# Mutations at the interface of an antibody Fv and BolA-like protein 2

The starting design was an antibody Fv positioned across helices and strands of its target, BolA-like protein 2 from Protostomia.

Target sequence: MSITVEQLKTKLIDKLAATHVEIEDVSDGCGAKFVAKIVSSKFDGLSLLEQHRLVNEAIADEMNLIHSFRMKTMTPEKFAAESSK

Starting design: VH: QVQLQQSGPRLVRPSQTLSLTCAISGDSVISSDSSWSWIRQSPSRGLEWLGRTYYRSSWRNDYAVSVKSRITVNPDTSRNQFTLQLNSVTPEDTALYYCARAPSDGPTGDMGPLDYWGQGTLVTVSS VL: QSALTQPASVSGSPGQSITISCTGTSSSKLSMDFVNWYQQHPDKAPKVLLYEVDERASGVSSRFSGSKSGNTASLTISGLQAEDQADYHCSSVTTSDNVVFGGGTKLTVL

Predicted starting complex, target first:
């Protein structure tokens, strides 16, 4: 059974109250490798390492079933600033 | 403070194996929070990442395509170090070699920047 | 030829701002969201300045900033100082988790 982009998005929205989630399956749909951008206010005041740990905890069950999950995490404020450029 | 200390020969003859060692202090080679890379630098090719070793439930390796057939990177937990072996060297392998650490944040986490580097070892491949 | 392209050299005068570009090719499968920047003085190992485009490493001056637009990441050094004269390298990662460096940029402070 492979993990889908939709399963990951749903979990991240539920667990992190994410306001924006981009995920791409870079293993040709095999559910083995993903690249993501995740925006949540729960990242406010956290170091990058702490932010990534929140994501790992939120999708811990799915992390055990996939080979690689490369992510960029940011606050809504940083995402808005990046988008206006 | 993490420190990386390199050792190994500076002159290697063509067709032989280049072997370098990187001793680690302030961190552990088996730490799941880190990965351990070799990089080389030459005027013609600039900085070139060669490969790495790291522990995530088991030992893993990633190698650059350009050297994958000739390279081995091994950890040594008893001495807290890791090694580079590059087989069948030619003069094109002459370069300044560095070891470096990149932080990581879990079993499949990001490989962060190369934040600690060894002092560098200039290796000349010449008859 | 690197999959990340940097200008060979840039120059500026003390007090000015300069920008060094790092451009990925569309065929390289590199993510420009994971660009790191390194400073390298002569006879020294590279030192990380920025990671993930715009995050400053510990102890790095706010004179160093990063951005990206499309396939190009940029390092900006404001208030240029003599000690900023160095080589600057960008890097990113492939979908196979290989690290790729740009060709490097020599900054001369006039």
């Amino acid at each position: 059974m492979s993990i889908t982009v939709e399963q990951l998005k749903t979990k991240l929205i539920d667990k992190l109250a994410a306001t924006h989630v981009e995920i791409e399956d870079v293993s040709d749909g095999c559910g083995a490798k993903f690249v993501a951008k995740i925006v949540s206010s729960k990242f406010d005041g956290l170091s990058l390492l702490e932010q990534h740990r929140l994501v790992n905890e939120a999708i811990a069950d799915e992390m055990n079933l996939i080979h690689s999950f490369r992510m960029k995490t940011m606050t809504p404020e940083k995402f808005a600033a990046e988008s206006s450029k | 403070q993490v420190q990386l200390q390199q050792s190994g020969p500076r002159l290697v003859r063509p067709s032989q194996t280049l072997s370098l060692t990187c001793a680690i202090s302030g961190d552990s080679v088996i730490s799941s929070d880190s990965s351990w890379s070799w990089i080389r630098q030459s005027p013609s090719r600039g900085l070139e990442w060669l490969g790495r070793t790291y522990y995530r439930s088991s030992w893993r390796n990633d190698y650059a395509v350009s050297v994958k057939s000739r390279i081995t990177v091994n950890p040594d937990t008893s001495r807290n170090q890791f090694t580079l072996q590059l087989n069948s060297v030619t003069p094109e392998d002459t370069a300044l070699y560095y070891c470096a650490r990149a932080p990581s944040d879990g079993p499949t986490g990001d490989m962060g920047p190369l934040d600690y580097w060894g002092q560098g070892t200039l290796v000349t491949v010449s008859s | 030829q690197s999959a990340l392209t940097q200008p060979a050299s840039v120059s500026g005068s003390p007090g000015q701002s300069i920008t060094i570009s790092c451009t990925g090719t569309s065929s390289s499968k590199l993510s420009m969201d994971f660009v790191n920047w390194y400073q390298q003085h002569p006879d020294k190992a590279p030192k990380v300045l920025l990671y993930e485009v715009d995050e400053r490493a510990s102890g790095v001056s706010s004179r160093f900033s990063g951005s990206k637009s499309g396939n190009t990441a940029s390092l900006t050094i404001s208030g240029l100082q003599a000690e900023d004269q160095a080589d600057y390298h960008c890097s990113s990662v492939t979908t196979s988790d290989n690290v790729v460096f740009g060709g490097g940029t020599k900054l001369t402070v006039l």

All structures were computed, and every statement about binding rests on a prediction of the interface rather than a measurement. Numbering is sequential along each chain. Antibody residues are marked heavy or light, and unmarked residues belong to the target.

The light chain supplied most of the initial contacts. Light Phe34 lay against Val35, Arg70, Met71 and Lys72 on the strands, while light Tyr51 and light Glu52 met the helical Leu48. Acidic light-chain residues paired with Arg70 and Lys78, and CDR-H3 reached His52 and Ser68.

## 1. Heavy D105L

Heavy Asp105 in CDR-H3 rested against His52 and hydrogen-bonded to it. With leucine there, predicted affinity was essentially unchanged, and the starting design remained the current lead. Leucine kept the packing without the hydrogen bond, suggesting that the bond contributed little.

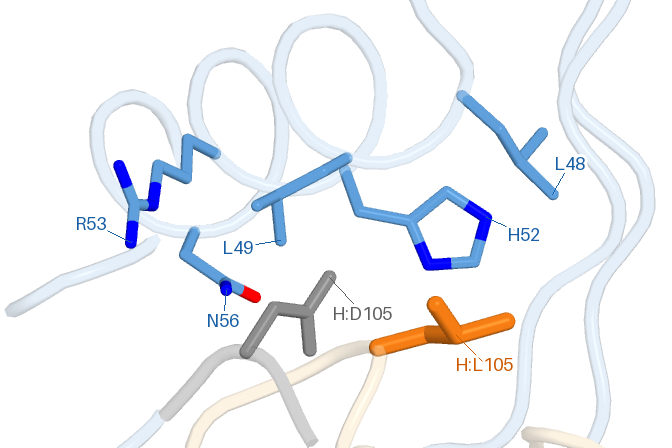
Heavy D105L near Leu49, His52 and Asn56, with the old side chain gray, the new one orange and target residues blue. In every panel, a dashed line is a polar contact in that particular model; the text counts only contacts that most of the models share.

## 2. Light E55Y

Light Glu55 in CDR-L2 formed a salt bridge with Lys78. The tyrosine variant ranked higher and became the current lead. It hydrogen-bonded to Lys78 and also lay against Leu48, so it probably gained by covering nonpolar surface while keeping a polar partner.

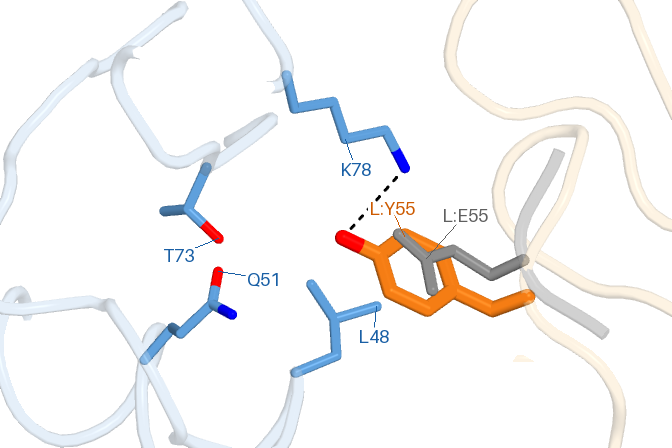
Light E55Y beside Leu48 and Lys78.

## 3. Heavy D105S and light V53W/Y55F/V93L

Heavy Asp105 contacted His52, light Val53 grazed Lys72, light Tyr55 bridged Leu48 and Lys78, and light Val93 met Arg70. The combined mutant was predicted to bind far worse. It could not be placed reliably on the target, and no single mutation could be blamed.

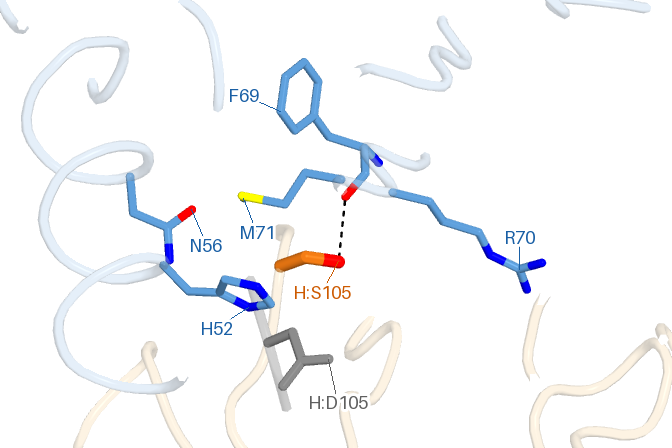
Heavy D105S near His52 and Asn56.

## 4. Heavy P107D and light D33F/Y51F/Y55R

Heavy Pro107 touched Asn56 and Met63, and light Asp33 engaged Lys37 and Lys72. Both light-chain tyrosines met Leu48, with light Tyr55 also bonding to Lys78. This variant ranked far lower. Its placement was uncertain, although removing an acid and adding arginine near target lysines may have been unfavorable.

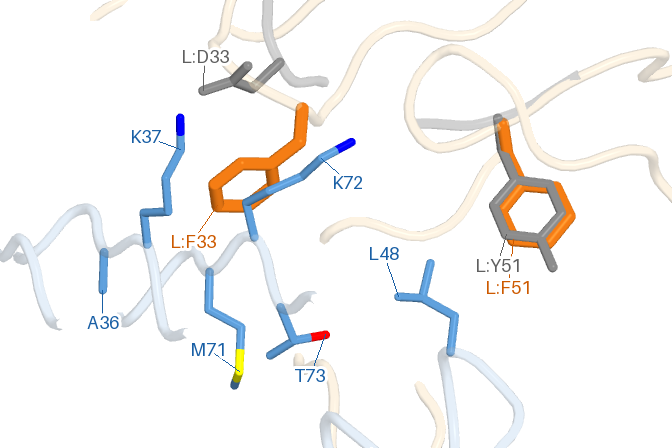
Light D33F/Y51F, laid onto the earlier design's pose, near Lys37, Leu48 and Lys72.

## 5. Heavy P107S

Serine replaced heavy Pro107, which sat against Asn56 and Met63. The ranking hardly moved, and the current lead was retained. Serine still reached Met63, which may have sufficed. The hydrogen bond from light Tyr55 to Lys78 also disappeared, at little apparent cost.

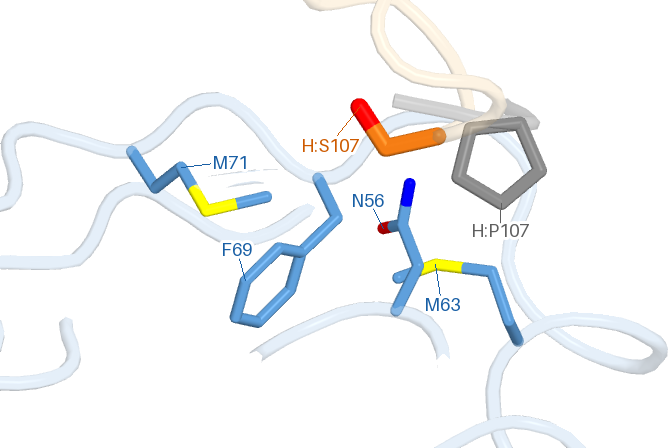
Heavy P107S beside Asn56 and Met63.

## 6. Heavy Y54D/T108A and light E52S/Y55F

Heavy Tyr54 had no stable contact, whereas heavy Thr108 nestled among Met63, Ile66, His67 and Ser68 and bonded to the Phe69 backbone. Light Glu52 engaged Leu48 and Lys72, and light Tyr55 engaged Leu48 and Lys78. Predicted affinity decreased sharply. No dependable binding arrangement emerged, possibly because several polar anchors were removed together.

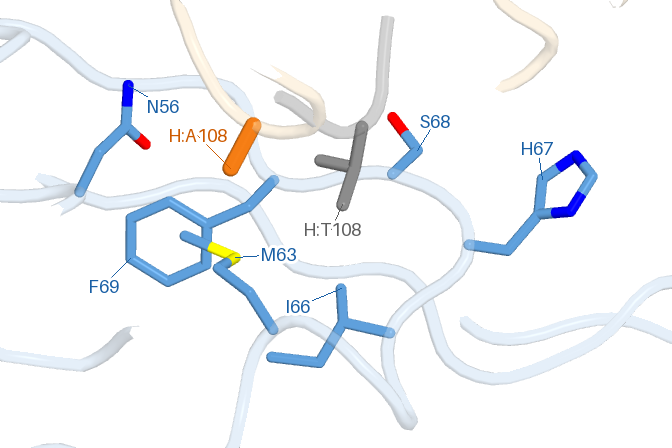
Heavy T108A among Met63, Ile66, His67, Ser68 and Phe69.

## 7. Light Y55D

Aspartate replaced light Tyr55, which spanned Leu48 and Lys78. The result was a poorer predicted binder. Despite a charge complementary to Lys78, aspartate held no lasting contact, probably because it was too short.

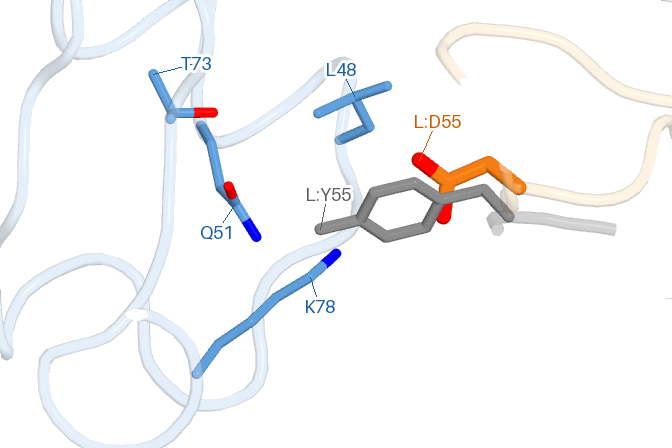
Light Y55D near Leu48 and Lys78.

## 8. Light S31L

Light Ser31 in CDR-L1 made no consistent contact. Leucine increased predicted affinity and was carried forward. It reached Val35, and this hydrophobic pairing apparently outweighed contacts lost at His67 and Lys72.

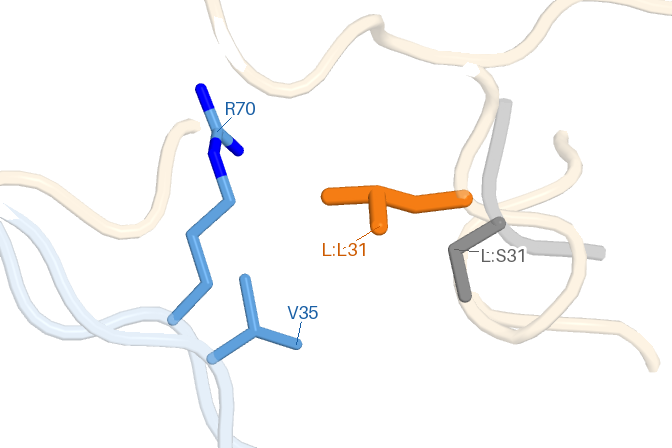
Light S31L near Val35 and Arg70.

## 9. Heavy R56K/M111F and light L31S/Y55E

Heavy Arg56 had no stable contact, and heavy Met111 only brushed Arg70. The light mutations restored the starting residues, removing leucine from Val35 and tyrosine from Leu48 and Lys78. The combination was predicted to bind better and became the current lead.

Of the new residues, only light Glu55 steadily touched the target, at Leu48. However, the heavy Gly109 backbone gained hydrogen bonds to His67 and Ser68. The heavy mutations may have resettled CDR-H3 indirectly, but neither was tested alone.

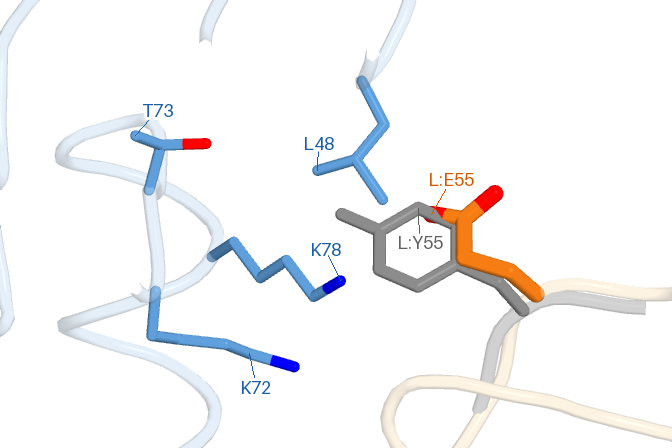
Light Y55E near Leu48, Lys72 and Lys78.

## 10. Heavy V29S/S58R/D105L and light K29V

Among these residues, only heavy Asp105 had a persistent contact, now with Leu49. The variant ranked lower. Heavy Leu105 met His52, while heavy Arg60 lost His67 and heavy Pro107 lost Met63. Those losses may explain the decline, which could not be assigned to one mutation.

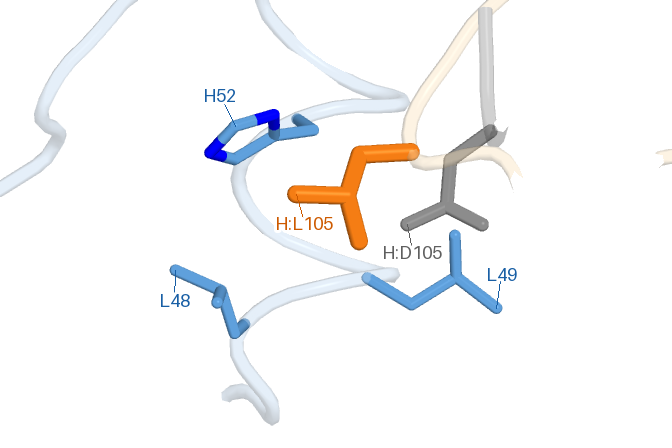
Heavy D105L near Leu48, Leu49 and His52.

## 11. Light D97Y

Light Asp97 in CDR-L3 hydrogen-bonded to Ser68 and formed a salt bridge with Arg70. Tyrosine decreased predicted affinity. It touched Val26, Lys33, Ser68 and Arg70 and bonded to the target backbone, but this wider footprint apparently did not repay losing the salt bridge and the bond from heavy Gly109 to Ser68.

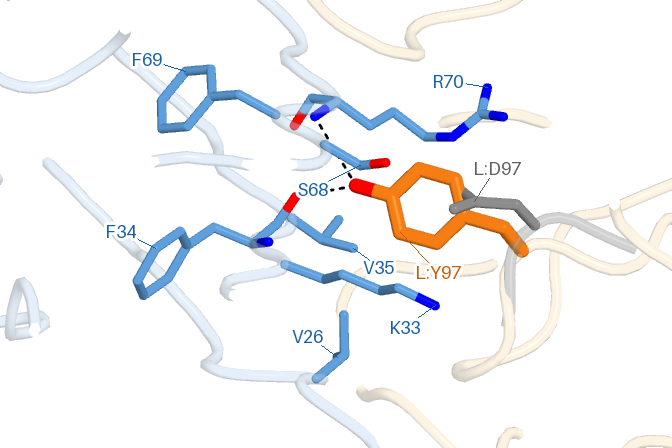
Light D97Y among Val26, Lys33, Ser68 and Arg70.

## 12. Light E55Y

Light Glu55 now lay against Leu48 without its original salt bridge. Reintroducing tyrosine gave a better predicted binder, which became the current lead. Tyrosine also met Leu48, and light Ser69 gained contact with Lys85. No bond to Lys78 formed, suggesting that the ring's fit mattered more than its hydroxyl.

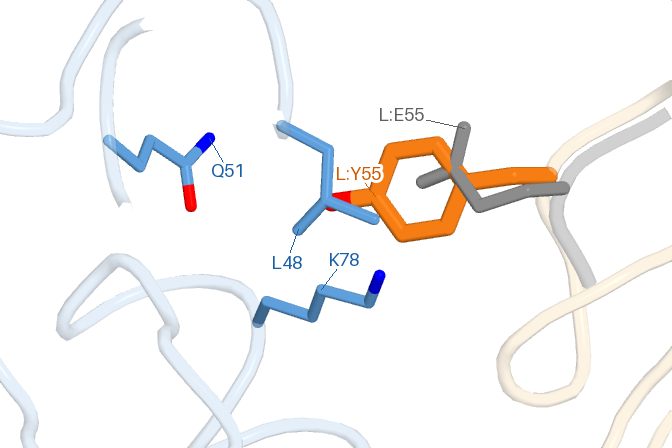
Light E55Y near Leu48, Gln51 and Lys78.

## 13. Heavy G109L

Heavy Gly109 bonded through its backbone to His67 and Ser68. With leucine, the design ranked far lower. The side chain touched Ser68, but both bonds vanished and heavy Thr108 lost Ile66 and His67. The added bulk probably prevented close approach of the backbones.

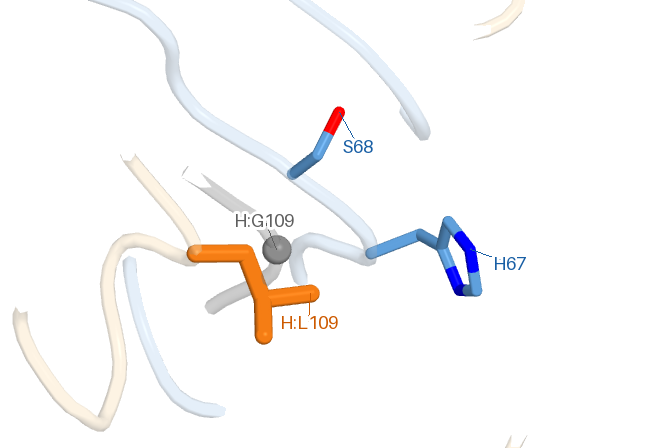
Heavy G109L beside His67 and Ser68.

## 14. Heavy P107G

Heavy Pro107 still rested against Asn56 and Met63. The glycine variant was predicted to bind much worse. Glycine only skimmed Asn56, and neighboring contacts rearranged. Since serine had been tolerated in an earlier lead, the likely problem was excess flexibility or having no side chain for Met63.

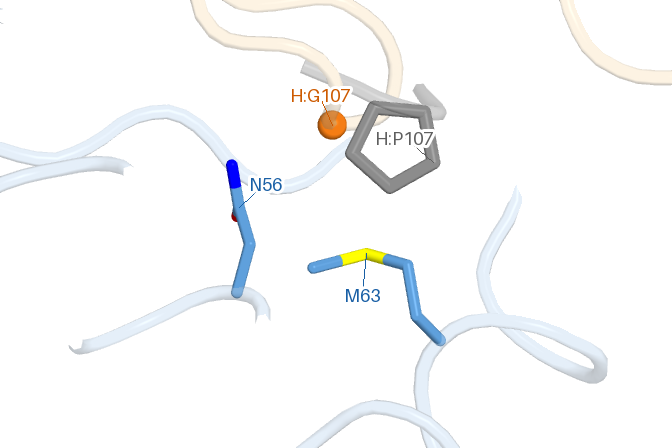
Heavy P107G beside Asn56 and Met63.

## 15. Light Y55D

Light Tyr55, resting on Leu48, was again changed to aspartate. Predicted affinity decreased. As in trial 7, aspartate found no stable partner and light Asp33 lost its backbone hydrogen bond with Lys72, consistent with a need for greater reach.

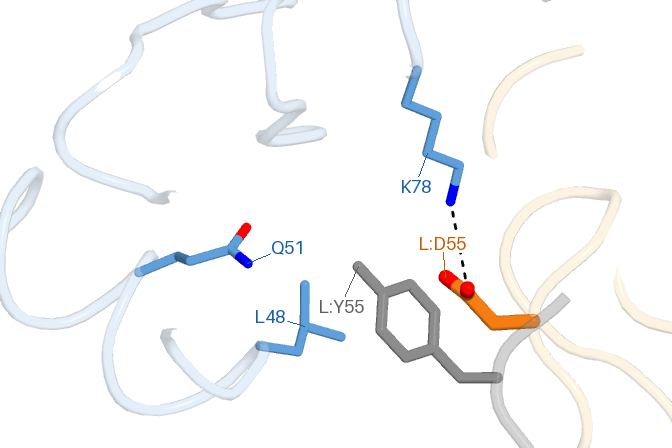
Light Y55D near Leu48, Gln51 and Lys78.

## 16. Heavy P107H and light D33Y/F34D/V93W

Heavy Pro107 met Asn56 and Met63, light Asp33 engaged Lys37 and Lys72, light Phe34 covered Arg70 through Lys72, and light Val93 touched Arg70. The mutant was a much poorer predicted binder. Heavy His107 kept Met63, and both new light-chain aromatics reached Val35, but light Asp34 was disengaged. Losing the phenylalanine packing and the Lys37 salt bridge plausibly contributed, though neither effect was isolated.

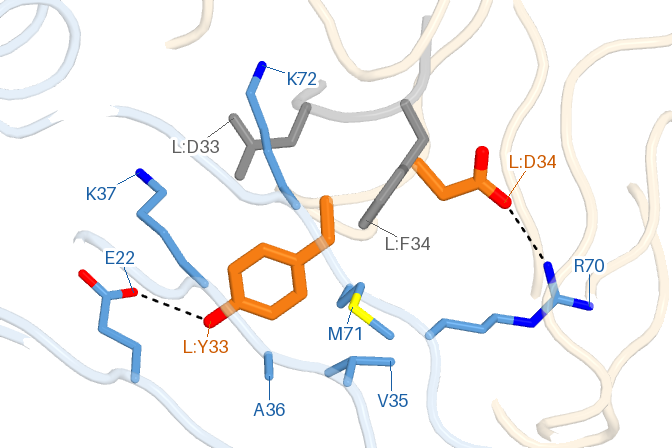
Light D33Y/F34D near Val35, Lys37, Arg70 and Lys72.

## 17. Heavy G106H

Heavy Gly106 made only glancing contact with Asn56. Histidine caused a large decrease in predicted affinity. It gained no steady partner, while heavy Thr108 and heavy Gly109 lost their hold on His67. Glycine may have permitted a loop shape that histidine could not adopt.

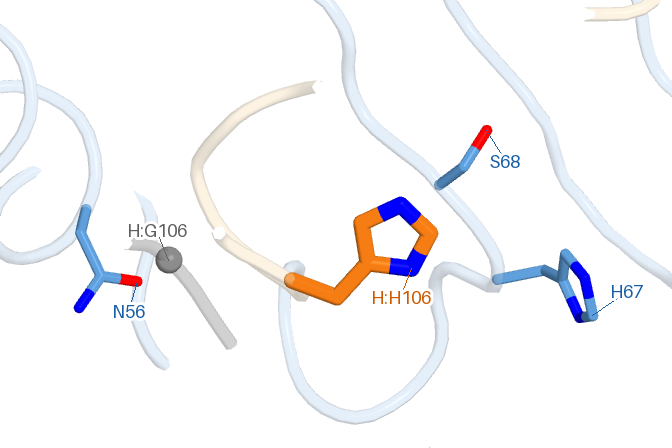
Heavy G106H near Asn56, His67 and Ser68.

## 18. Light D54Y

Light Asp54 in CDR-L2 formed a salt bridge with Lys78. Its tyrosine replacement ranked far lower. The ring lay against Lys72 and Lys78, but the charge pair was gone, as was that between light Glu52 and Lys72. Packing seemed a poor substitute for charge here.

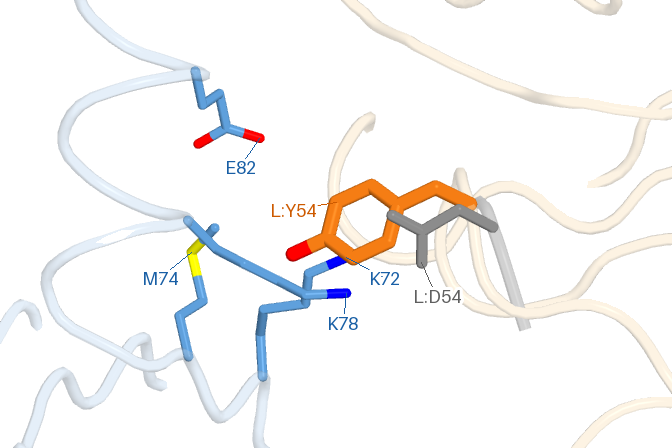
Light D54Y near Lys72, Lys78 and Glu82.

## The final design and the target's preferences

The best design came from trial 12 and carried heavy R56K/M111F and light E55Y. It ranked far higher than the start, and its interface was predicted with confidence.

Final design: VH: QVQLQQSGPRLVRPSQTLSLTCAISGDSVISSDSSWSWIRQSPSRGLEWLGRTYYKSSWRNDYAVSVKSRITVNPDTSRNQFTLQLNSVTPEDTALYYCARAPSDGPTGDFGPLDYWGQGTLVTVSS VL: QSALTQPASVSGSPGQSITISCTGTSSSKLSMDFVNWYQQHPDKAPKVLLYEVDYRASGVSSRFSGSKSGNTASLTISGLQAEDQADYHCSSVTTSDNVVFGGGTKLTVL

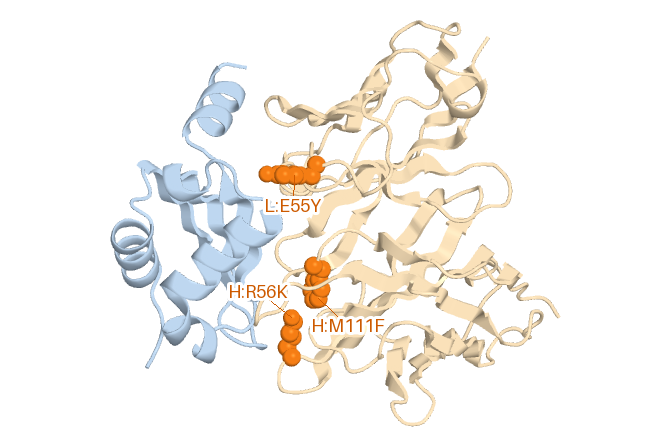
The final complex, with the target pale blue, the antibody pale orange and side chains that differ from the start as orange spheres.

The predictions favored a CDR-H3 lying close against His67 through Phe69, with glycines at heavy 106 and 109 and a side chain at heavy 107 that reached Met63. Heavy Thr108 and light Phe34 made broad contacts, although neither was mutated alone. Over Leu48, tyrosine at light 55 was preferred to either acid.

The target's basic residues were best matched by acids: light Asp54 for Lys78 and light Asp97 for Arg70, with less direct support for light Asp33 at Lys37 and light Glu52 at Lys72. The predictions argued against trading salt bridges for aromatic packing, putting bulky residues in place of those CDR-H3 glycines, or replacing several established contacts at once.